Mutational analysis of a nanobody designed against a HigA antidote

The target is the addiction module HigA family antidote from the Telluria group, possibly a single domain of it.

Target sequence: MDESLEEIHPGEILFEEFMRPLAMSAQQLGDSLGLPAPTIEAFIQGQASVSEDLAQSLGAYFETSPAFWLNLQAEYDRRVAASNTAARA

Starting nanobody, numbered sequentially along the chain: DVQLVESGGGSVQAGGSLRLSCAASGKTSNIKAMGWFRQAPGKEREGVAAGILSNGSTYYADSVKGRFTVSLDNAENTVYLQMNSLKPEDTALYYCAAFGYDKYATDISDLLTYWGQGTQVTVSS

Modelled complex:
Amino acid sequence: MDESLEEIHPGEILFEEFMRPLAMSAQQLGDSLGLPAPTIEAFIQGQASVSEDLAQSLGAYFETSPAFWLNLQAEYDRRVAASNTAARA
Amino acid sequence: DVQLVESGGGSVQAGGSLRLSCAASGKTSNIKAMGWFRQAPGKEREGVAAGILSNGSTYYADSVKGRFTVSLDNAENTVYLQMNSLKPEDTALYYCAAFGYDKYATDISDLLTYWGQGTQVTVSS
Repeated sequence: MDESLEEIHPGEILFEEFMRPLAMSAQQLGDSLGLPAPTIEAFIQGQASVSEDLAQSLGAYFETSPAFWLNLQAEYDRRVAASNTAARA
Repeated sequence: DVQLVESGGGSVQAGGSLRLSCAASGKTSNIKAMGWFRQAPGKEREGVAAGILSNGSTYYADSVKGRFTVSLDNAENTVYLQMNSLKPEDTALYYCAAFGYDKYATDISDLLTYWGQGTQVTVSS
């Protein structure tokens, strides 16, 4: 309960919780997943949503689940929607 | 609960070598990766090298590539850092870290990070 629930994009989670601790670059991750580095870069910068393919690749590589990444996206989308509903400047 | 014990730190002259080790004990079955971080006085803690236990992949910060080698022993839940060609700028408190997930993580609260107490590495010129 005390852990704050923030509008944290799933790409930030990938970067801060997986890539940075492992000293992993976007190029290295892309090579490991068989994905273009620009795809990884756009995602970690918050410029793209978790696709089904990306969730499958990340889940398999890091031994999470695909659901882990899809749930992060859903939570992000929910918080963005809630922030708009609160309508505070 | 997971406990990490580092060893192998010390003082060496520039150009020298040290080997760090870190053994994990306790509930280690969910550990997925282990690695090394360092923090020099007045600087932020930074990742140095790490490995993924299931496939043996290893990763290195640019500043240590070619000089440091991380290796993993899955049977003993132990990670090693061989540090060669040490430089004064490698002087830091080195921490072992272990990363784990319970029950195939489905949200961020399932991600667990464990830290050792650190071992000092000092490189004199």

All structures and binding effects here are model predictions, and experiments might show otherwise.

The first mutant gives the binder phenylalanine in place of Ala33 and serine in place of Asp107, and predicted binding rises steeply. In CDR1, Ala33 only grazes target Leu22, whereas the ring lies against target Phe18 and Leu22. Position 107, in CDR3, skims target Phe68 before and after. Burial of hydrophobic surface is a plausible explanation, though neither mutation is tested alone. Both are carried forward into the new parent, the best design so far.

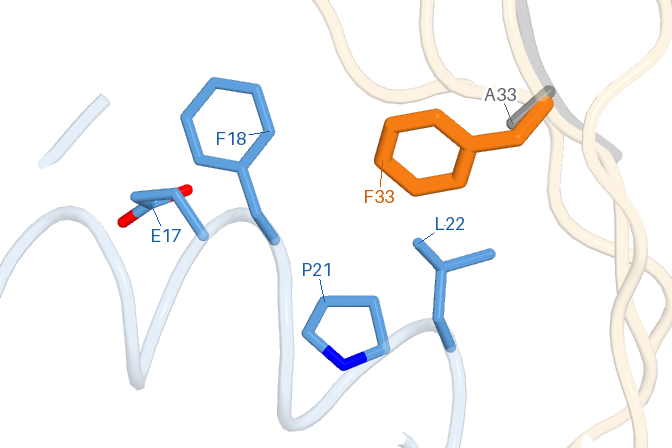
Phenylalanine in place of Ala33 near target Phe18 and Leu22, with the old side chain gray, the new one orange and target residues blue. Dashes in these pictures mark polar contacts in a single prediction; a bond that most other predictions lack is treated as absent in the text.

With arginine in place of Tyr59 and histidine in place of Phe99, computed affinity declines sharply from the parent's. In CDR2, Tyr59 covers target Leu22, Met24 and Gln28 and hydrogen-bonds to target Tyr61, while Phe99 in CDR3 rests on target Pro21. Polar replacements may suit these largely nonpolar contacts poorly, but the mutant cannot be placed reliably. The parent is kept.

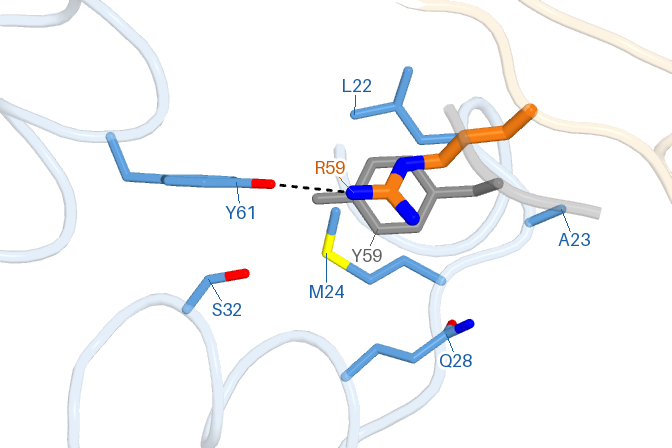
Arginine in place of Tyr59, with target Met24, Gln28 and Tyr61.

Given tyrosine in place of both Ala50 and Phe99, modelled binding strength seems far lower than the parent's, and no dependable structure emerges. The small Ala50 of CDR2 already sits against target Leu22, so a ring may not fit, although the added hydroxyl near target Pro21 could also matter.

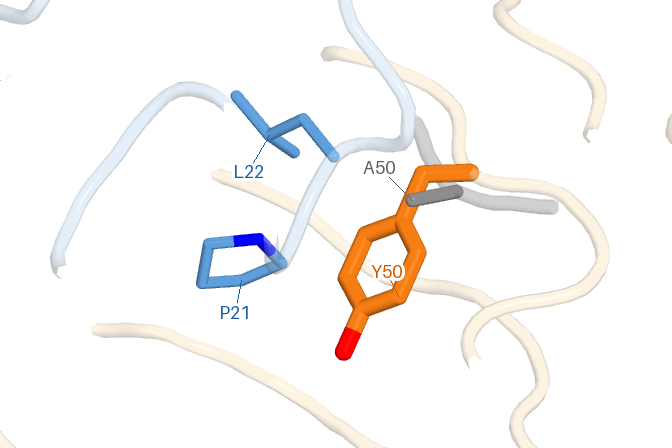
Tyrosine in place of Ala50, with target Pro21 and Leu22.

With aspartate in place of Ser54 and phenylalanine in place of Tyr101, expected affinity moves far downward. The parent's Ser54 hydrogen-bonds to target Glu63, which aspartate could repel. Its Tyr101 contacts target Phe18, Phe62 and Thr64 and bonds to the Phe62 backbone, presumably through the hydroxyl that phenylalanine lacks. Both explanations are inferences, since the mutant's position is uncertain.

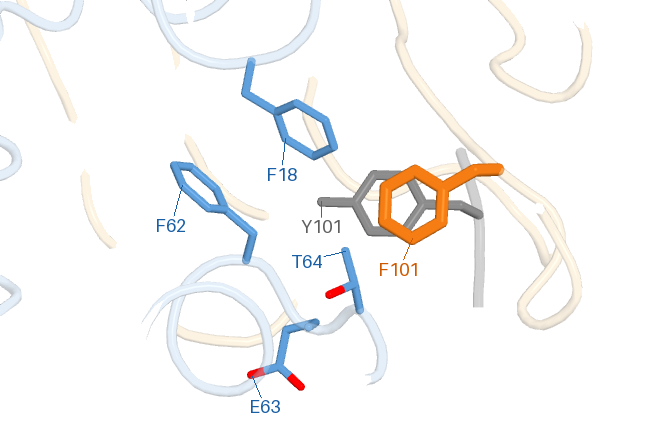
Phenylalanine in place of Tyr101, with target Phe18, Phe62 and Thr64.

Owing to valine in place of Ala50, phenylalanine in place of Tyr101, tyrosine in place of Lys103 and valine in place of Ser107, the predicted interaction is severely undermined. No trustworthy complex results. The hydroxyl at 101 is again missing, and valine at 50 may crowd target Leu22. The binder's Lys103 bonds to target Ser65 through the backbone, leaving its side chain's role unclear.

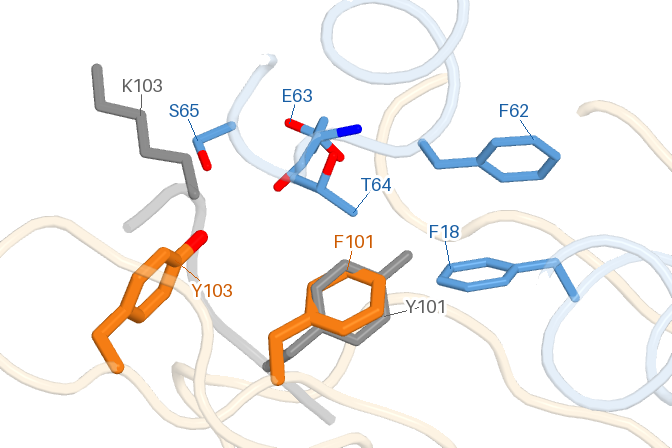
Phenylalanine in place of Tyr101 and tyrosine in place of Lys103, overlaid on the parent's pose near target Phe62 and Ser65.

For modelled binding, aspartate in place of Tyr59, leucine in place of Phe99 and Thr106, and methionine in place of Tyr101 are a long step backward. The bound arrangement is unresolved, but removing the aromatic rings probably sacrifices packing on target Phe18, Pro21 and Met24, together with the tyrosine hydrogen bonds.

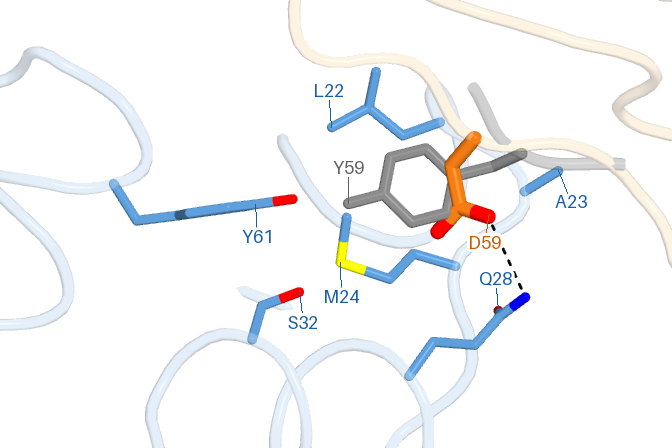
Aspartate in place of Tyr59, with target Met24, Gln28 and Tyr61.

Leucine in place of Ser57 and isoleucine in place of Tyr59 send predicted binding steeply downward, with no reliable placement. The parent's Ser57 only brushes target Tyr61. Isoleucine at 59 is hydrophobic but lacks tyrosine's reach and hydroxyl, suggesting that hydrophobicity alone may be insufficient there.

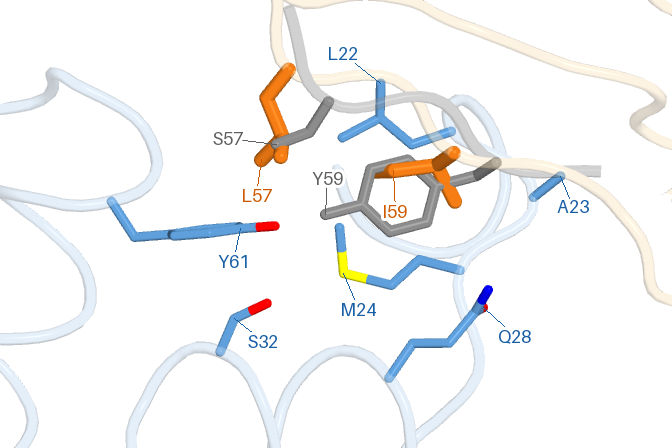
Isoleucine in place of Tyr59 and leucine in place of Ser57, with target Gln28 and Tyr61.

With asparagine in place of Ser57, threonine in place of Phe99, aspartate in place of Tyr104 and valine in place of Ala105, computed affinity improves over the parent's. The Asn57 amide turns a glancing contact with target Tyr61 into a hydrogen bond. Position 104, previously unengaged, pairs its backbone with that of target Glu63. Val105 extends alanine's backbone bonding to target Ser65 and adds packing against target Thr64 and Phe68. Thr99 gives up the contact with target Pro21, so that ring appears dispensable here.

Elsewhere in the binder, Lys32 exchanges packing for a salt bridge with target Glu63, Arg45 gains a backbone hydrogen bond with target Arg20, and Ile108 reaches target Phe68. Tyr101 loses its packing against target Phe62, and Lys103 its bond to target Ser65. A better-seated CDR3 may explain the gain, though no single mutation can be credited. All four pass into the new parent.

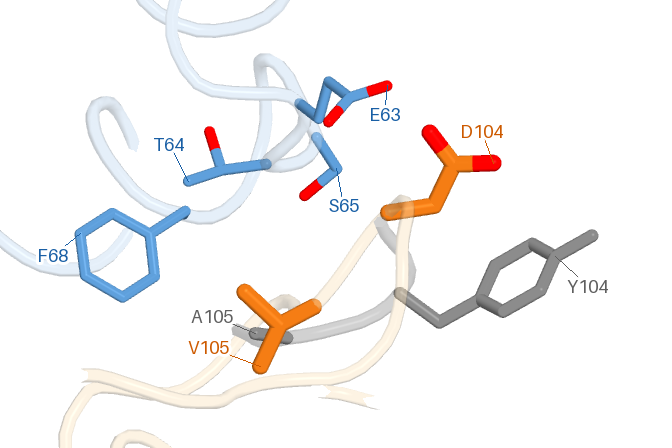
Valine in place of Ala105 and aspartate in place of Tyr104, with target Glu63, Thr64, Ser65 and Phe68.

Given tryptophan in place of Leu53 and alanine in place of Gly100, predicted binding strength seems about level with the parent's. Neither position holds a lasting contact with the target before or after, which probably explains the tolerance. The mutations are not retained.

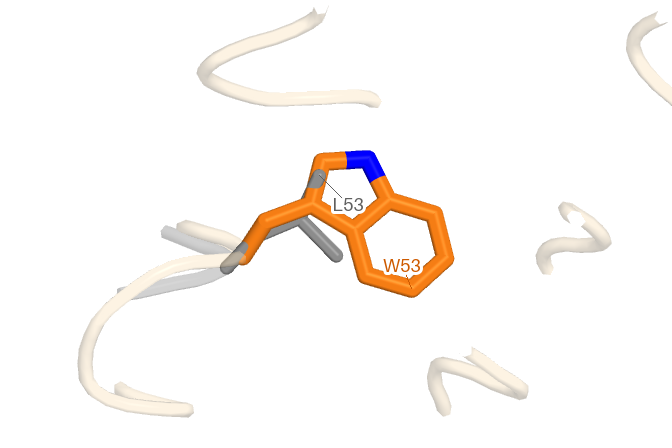
Tryptophan in place of Leu53, with no target residue near enough to draw.

With phenylalanine in place of Gly51 and methionine in place of Tyr59, modelled affinity moves sharply downward. Met59 still meets target Leu22 but loses the packing on target Met24 and Gln28 and the bond to target Tyr61. Phe51 loses glycine's faint contact with target Leu22. The binder's Ile52 and Asn57 also release target Tyr61, suggesting a wider loosening of CDR2.

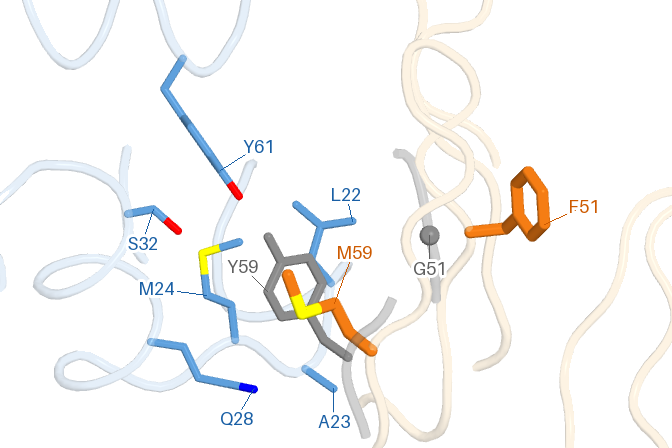
Methionine in place of Tyr59 and phenylalanine in place of Gly51, with target Leu22, Met24 and Tyr61.

Tryptophan in place of Phe33 and valine in place of Gly51 greatly undermine the computed interaction. The larger ring keeps target Phe18 and Leu22 but loses Pro21. Val51 makes no stable contact, and the binder's Tyr59 slips off target Leu22. Extra bulk at either position may disturb the fit around that leucine.

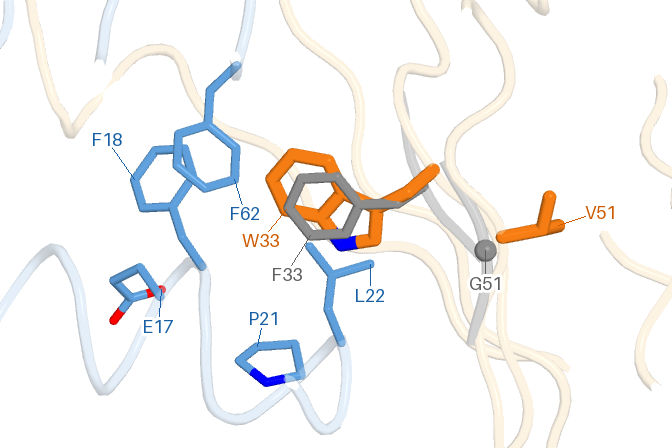
Tryptophan in place of Phe33 and valine in place of Gly51, with target Phe18, Pro21 and Leu22.

In terms of predicted binding, tryptophan in place of Phe33, arginine in place of Ser54, serine in place of Val105 and aspartate in place of Thr106 are a large step backward. The model cannot settle on a complex. Judging from the parent, serine may forfeit valine's packing on target Thr64 and Phe68, while arginine may be too long to mimic the Ser54 bond to target Glu63, despite its complementary charge.

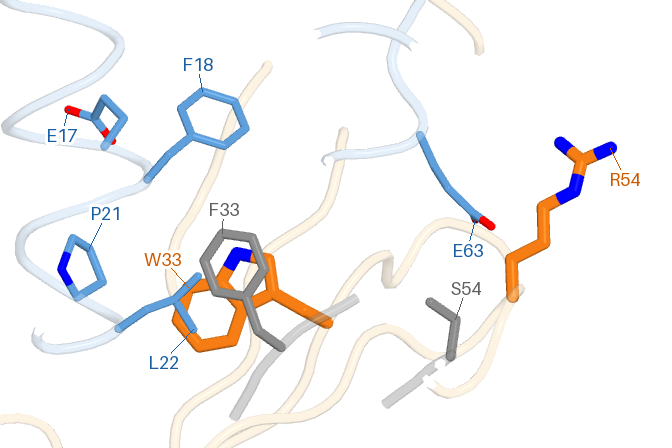
Tryptophan in place of Phe33 and arginine in place of Ser54, with target Phe18, Leu22 and Glu63.

Histidine in place of Phe33 and leucine in place of Thr106 take expected binding far downward. The smaller, more polar ring retains target Phe18 and Leu22 but not Pro21. Leu106 lacks threonine's backbone hydrogen bond with target Asn71 and merely skims that region. The binder's Arg45 also loses its bond to target Arg20, and new packing of Ile108 on target Ile13 apparently fails to compensate.

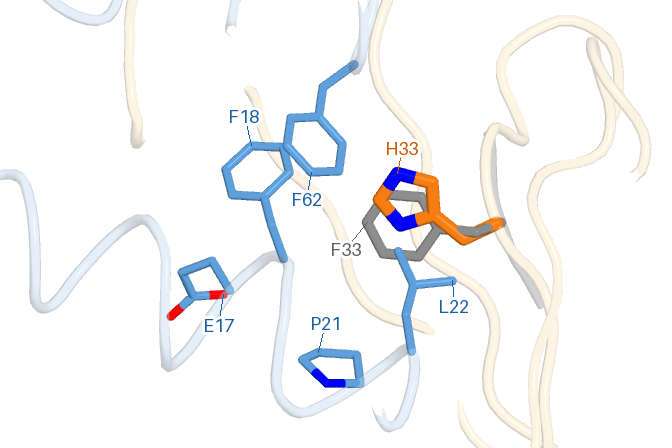
Histidine in place of Phe33, with target Phe18, Pro21 and Leu22.

With histidine in place of Lys32, glutamine in place of Phe33, alanine in place of Tyr59 and phenylalanine in place of Thr106, computed affinity declines steeply. The mutant's geometry is uncertain, but it lacks the lysine that pairs with target Glu63 and the rings flanking target Leu22, so several losses probably combine.

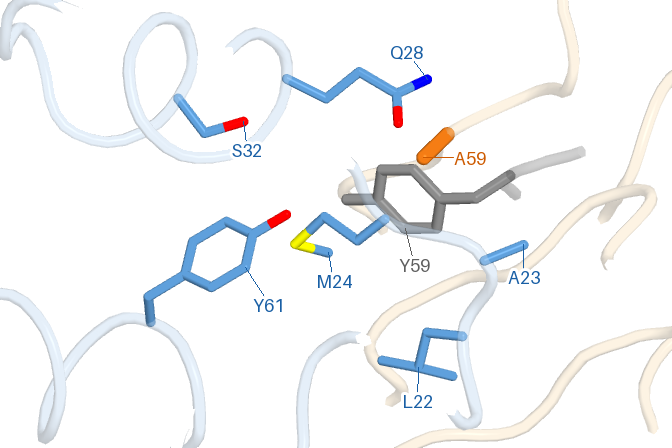
Alanine in place of Tyr59, with target Leu22, Met24 and Tyr61.

Given isoleucine in place of Phe33, leucine in place of Ala50, tyrosine in place of Asn55 and valine in place of Ile108, modelled binding strength seems much lower than the parent's. No credible placement is found. The mutations at 33 and 50 may distort the fit around target Leu22, and the shorter valine may not span target Phe68 and Leu72 as Ile108 does.

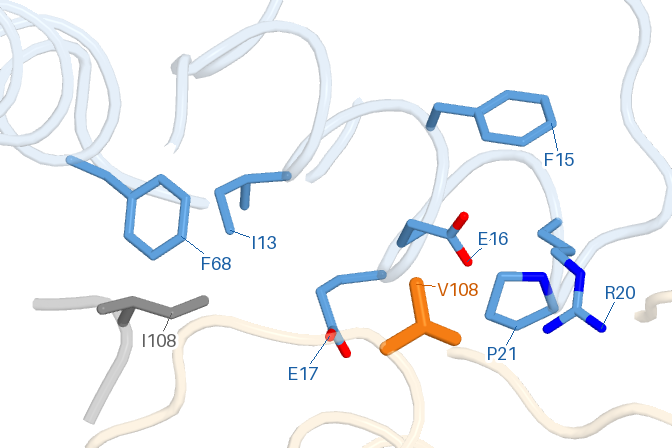
Valine in place of Ile108, overlaid on the parent's pose near target Ile13, Glu17 and Phe68.

With asparagine in place of Phe33, valine in place of Ile52, phenylalanine in place of Tyr101 and tyrosine in place of Asp104, predicted affinity moves far downward, and the complex is poorly defined. Likely costs include less nonpolar cover for target Leu22 and Tyr61 and the loss of bonds to the target backbone at Phe62 and Glu63.

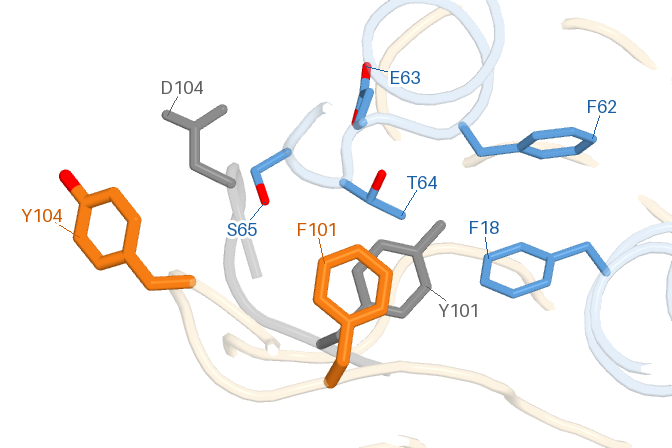
Phenylalanine in place of Tyr101 and tyrosine in place of Asp104, with target Phe62, Glu63 and Thr64.

Leucine in place of Phe33 and Lys103, valine in place of Ile52 and tyrosine in place of Asn57 strongly undermine the modelled interaction. The new contacts cannot be assigned. Smaller side chains at 33 and 52 may underfill the space around target Leu22, and tyrosine may not reproduce asparagine's bond to target Tyr61.

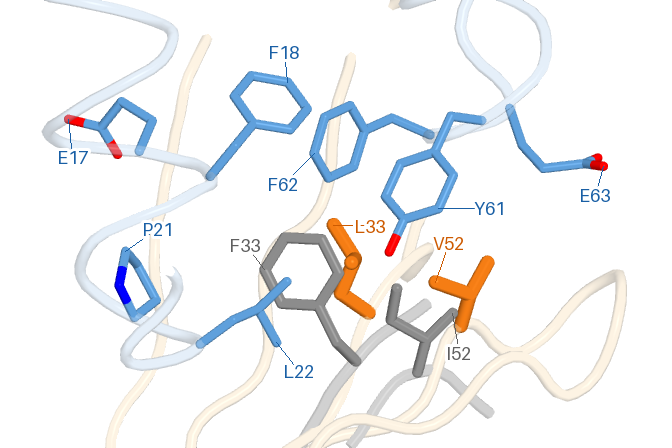
Leucine in place of Phe33 and valine in place of Ile52, with target Phe18, Leu22 and Tyr61.

For computed binding, isoleucine in place of Phe33, phenylalanine in place of Tyr101, glycine in place of Ser107 and threonine in place of Ile108 are a major step backward, without a dependable structure. Branched isoleucine may substitute poorly for a flat ring, the hydroxyl at 101 is absent, and threonine brings polarity toward target Phe68 and Leu72.

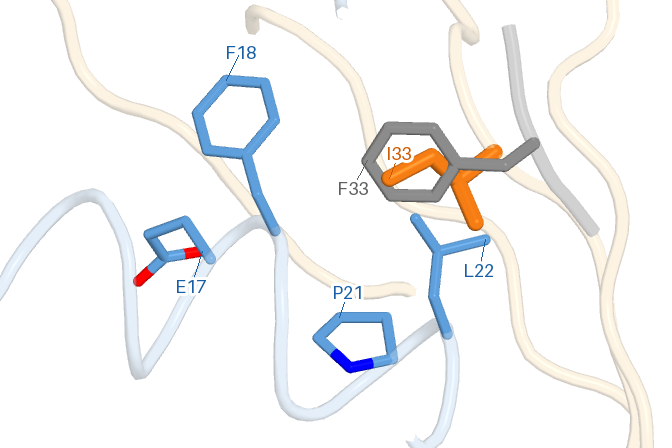
Isoleucine in place of Phe33, with target Phe18, Pro21 and Leu22.

Serine in place of Gly51, glycine in place of Ser54, histidine in place of Asn55 and threonine in place of Asp104 send predicted binding sharply downward. Position 51 still grazes target Leu22, but positions 54 and 104 lose their bonds to target Glu63. The binder's Val105 loses its backbone pairing with target Ser65, Arg45 releases target Arg20, and Ile108 leaves target Phe68 for Ile13 and Glu17. New packing of His55 on target Tyr61 and Leu111 on target Glu17 apparently cannot replace the hydrogen bonds.

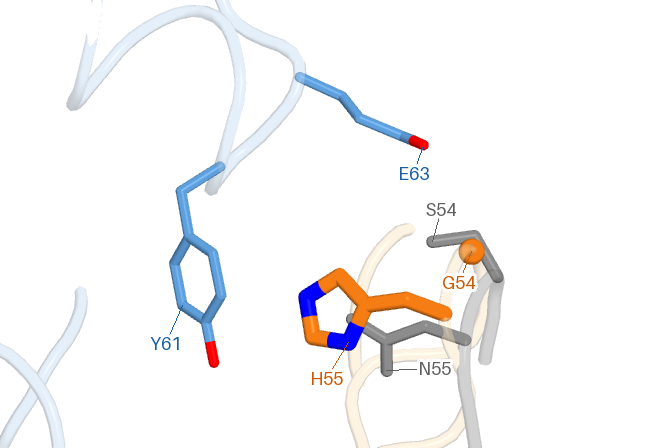
Histidine in place of Asn55 and glycine in place of Ser54, with target Tyr61 and Glu63.

The best design overall is the eighth mutant, which differs from the start by Phe33, Asn57, Thr99, Asp104, Val105 and Ser107. It is predicted to bind far better than the starting nanobody, with moderate confidence in the modelled interface.

Final sequence: DVQLVESGGGSVQAGGSLRLSCAASGKTSNIKFMGWFRQAPGKEREGVAAGILSNGNTYYADSVKGRFTVSLDNAENTVYLQMNSLKPEDTALYYCAATGYDKDVTSISDLLTYWGQGTQVTVSS

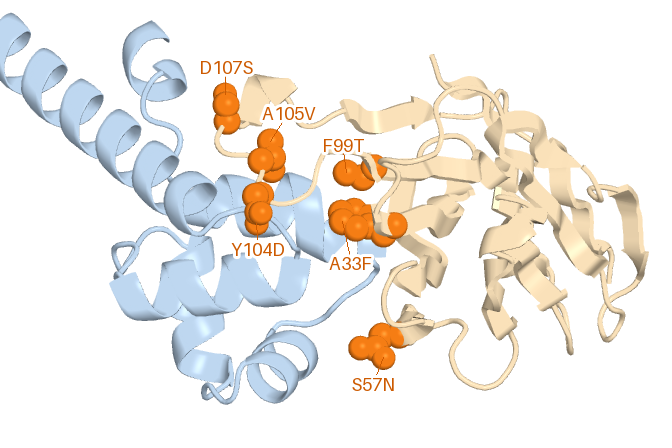
The final complex, with the target pale blue, the binder pale orange and side chains that differ from the start as orange spheres.

The predictions favor a binder that closely covers the hydrophobic target residues Phe18, Pro21 and Leu22. This means phenylalanine at binder position 33, a small residue at 50, isoleucine at 52, and tyrosines at 59 and 101, which combine packing with hydrogen bonds, supported by framework Phe37. Aliphatic side chains at 105, 108 and 111 suit the surface around target Phe68. The preferred polar partners are Lys32 and Ser54 for target Glu63 and Asn57 for target Tyr61, with backbone hydrogen bonds linking binder positions 104 to 106 to target Glu63, Ser65 and Asn71.

The predictions disfavor resizing Phe33 or making it polar, replacing either tyrosine, enlarging positions 50 and 51, shortening Ile52 or Ile108, and trading hydrogen bonds at target Glu63 for packing elsewhere. Binder positions 53, 99 and 100 appear more permissive. Because every mutant combines mutations, these preferences are inferences from recurring patterns.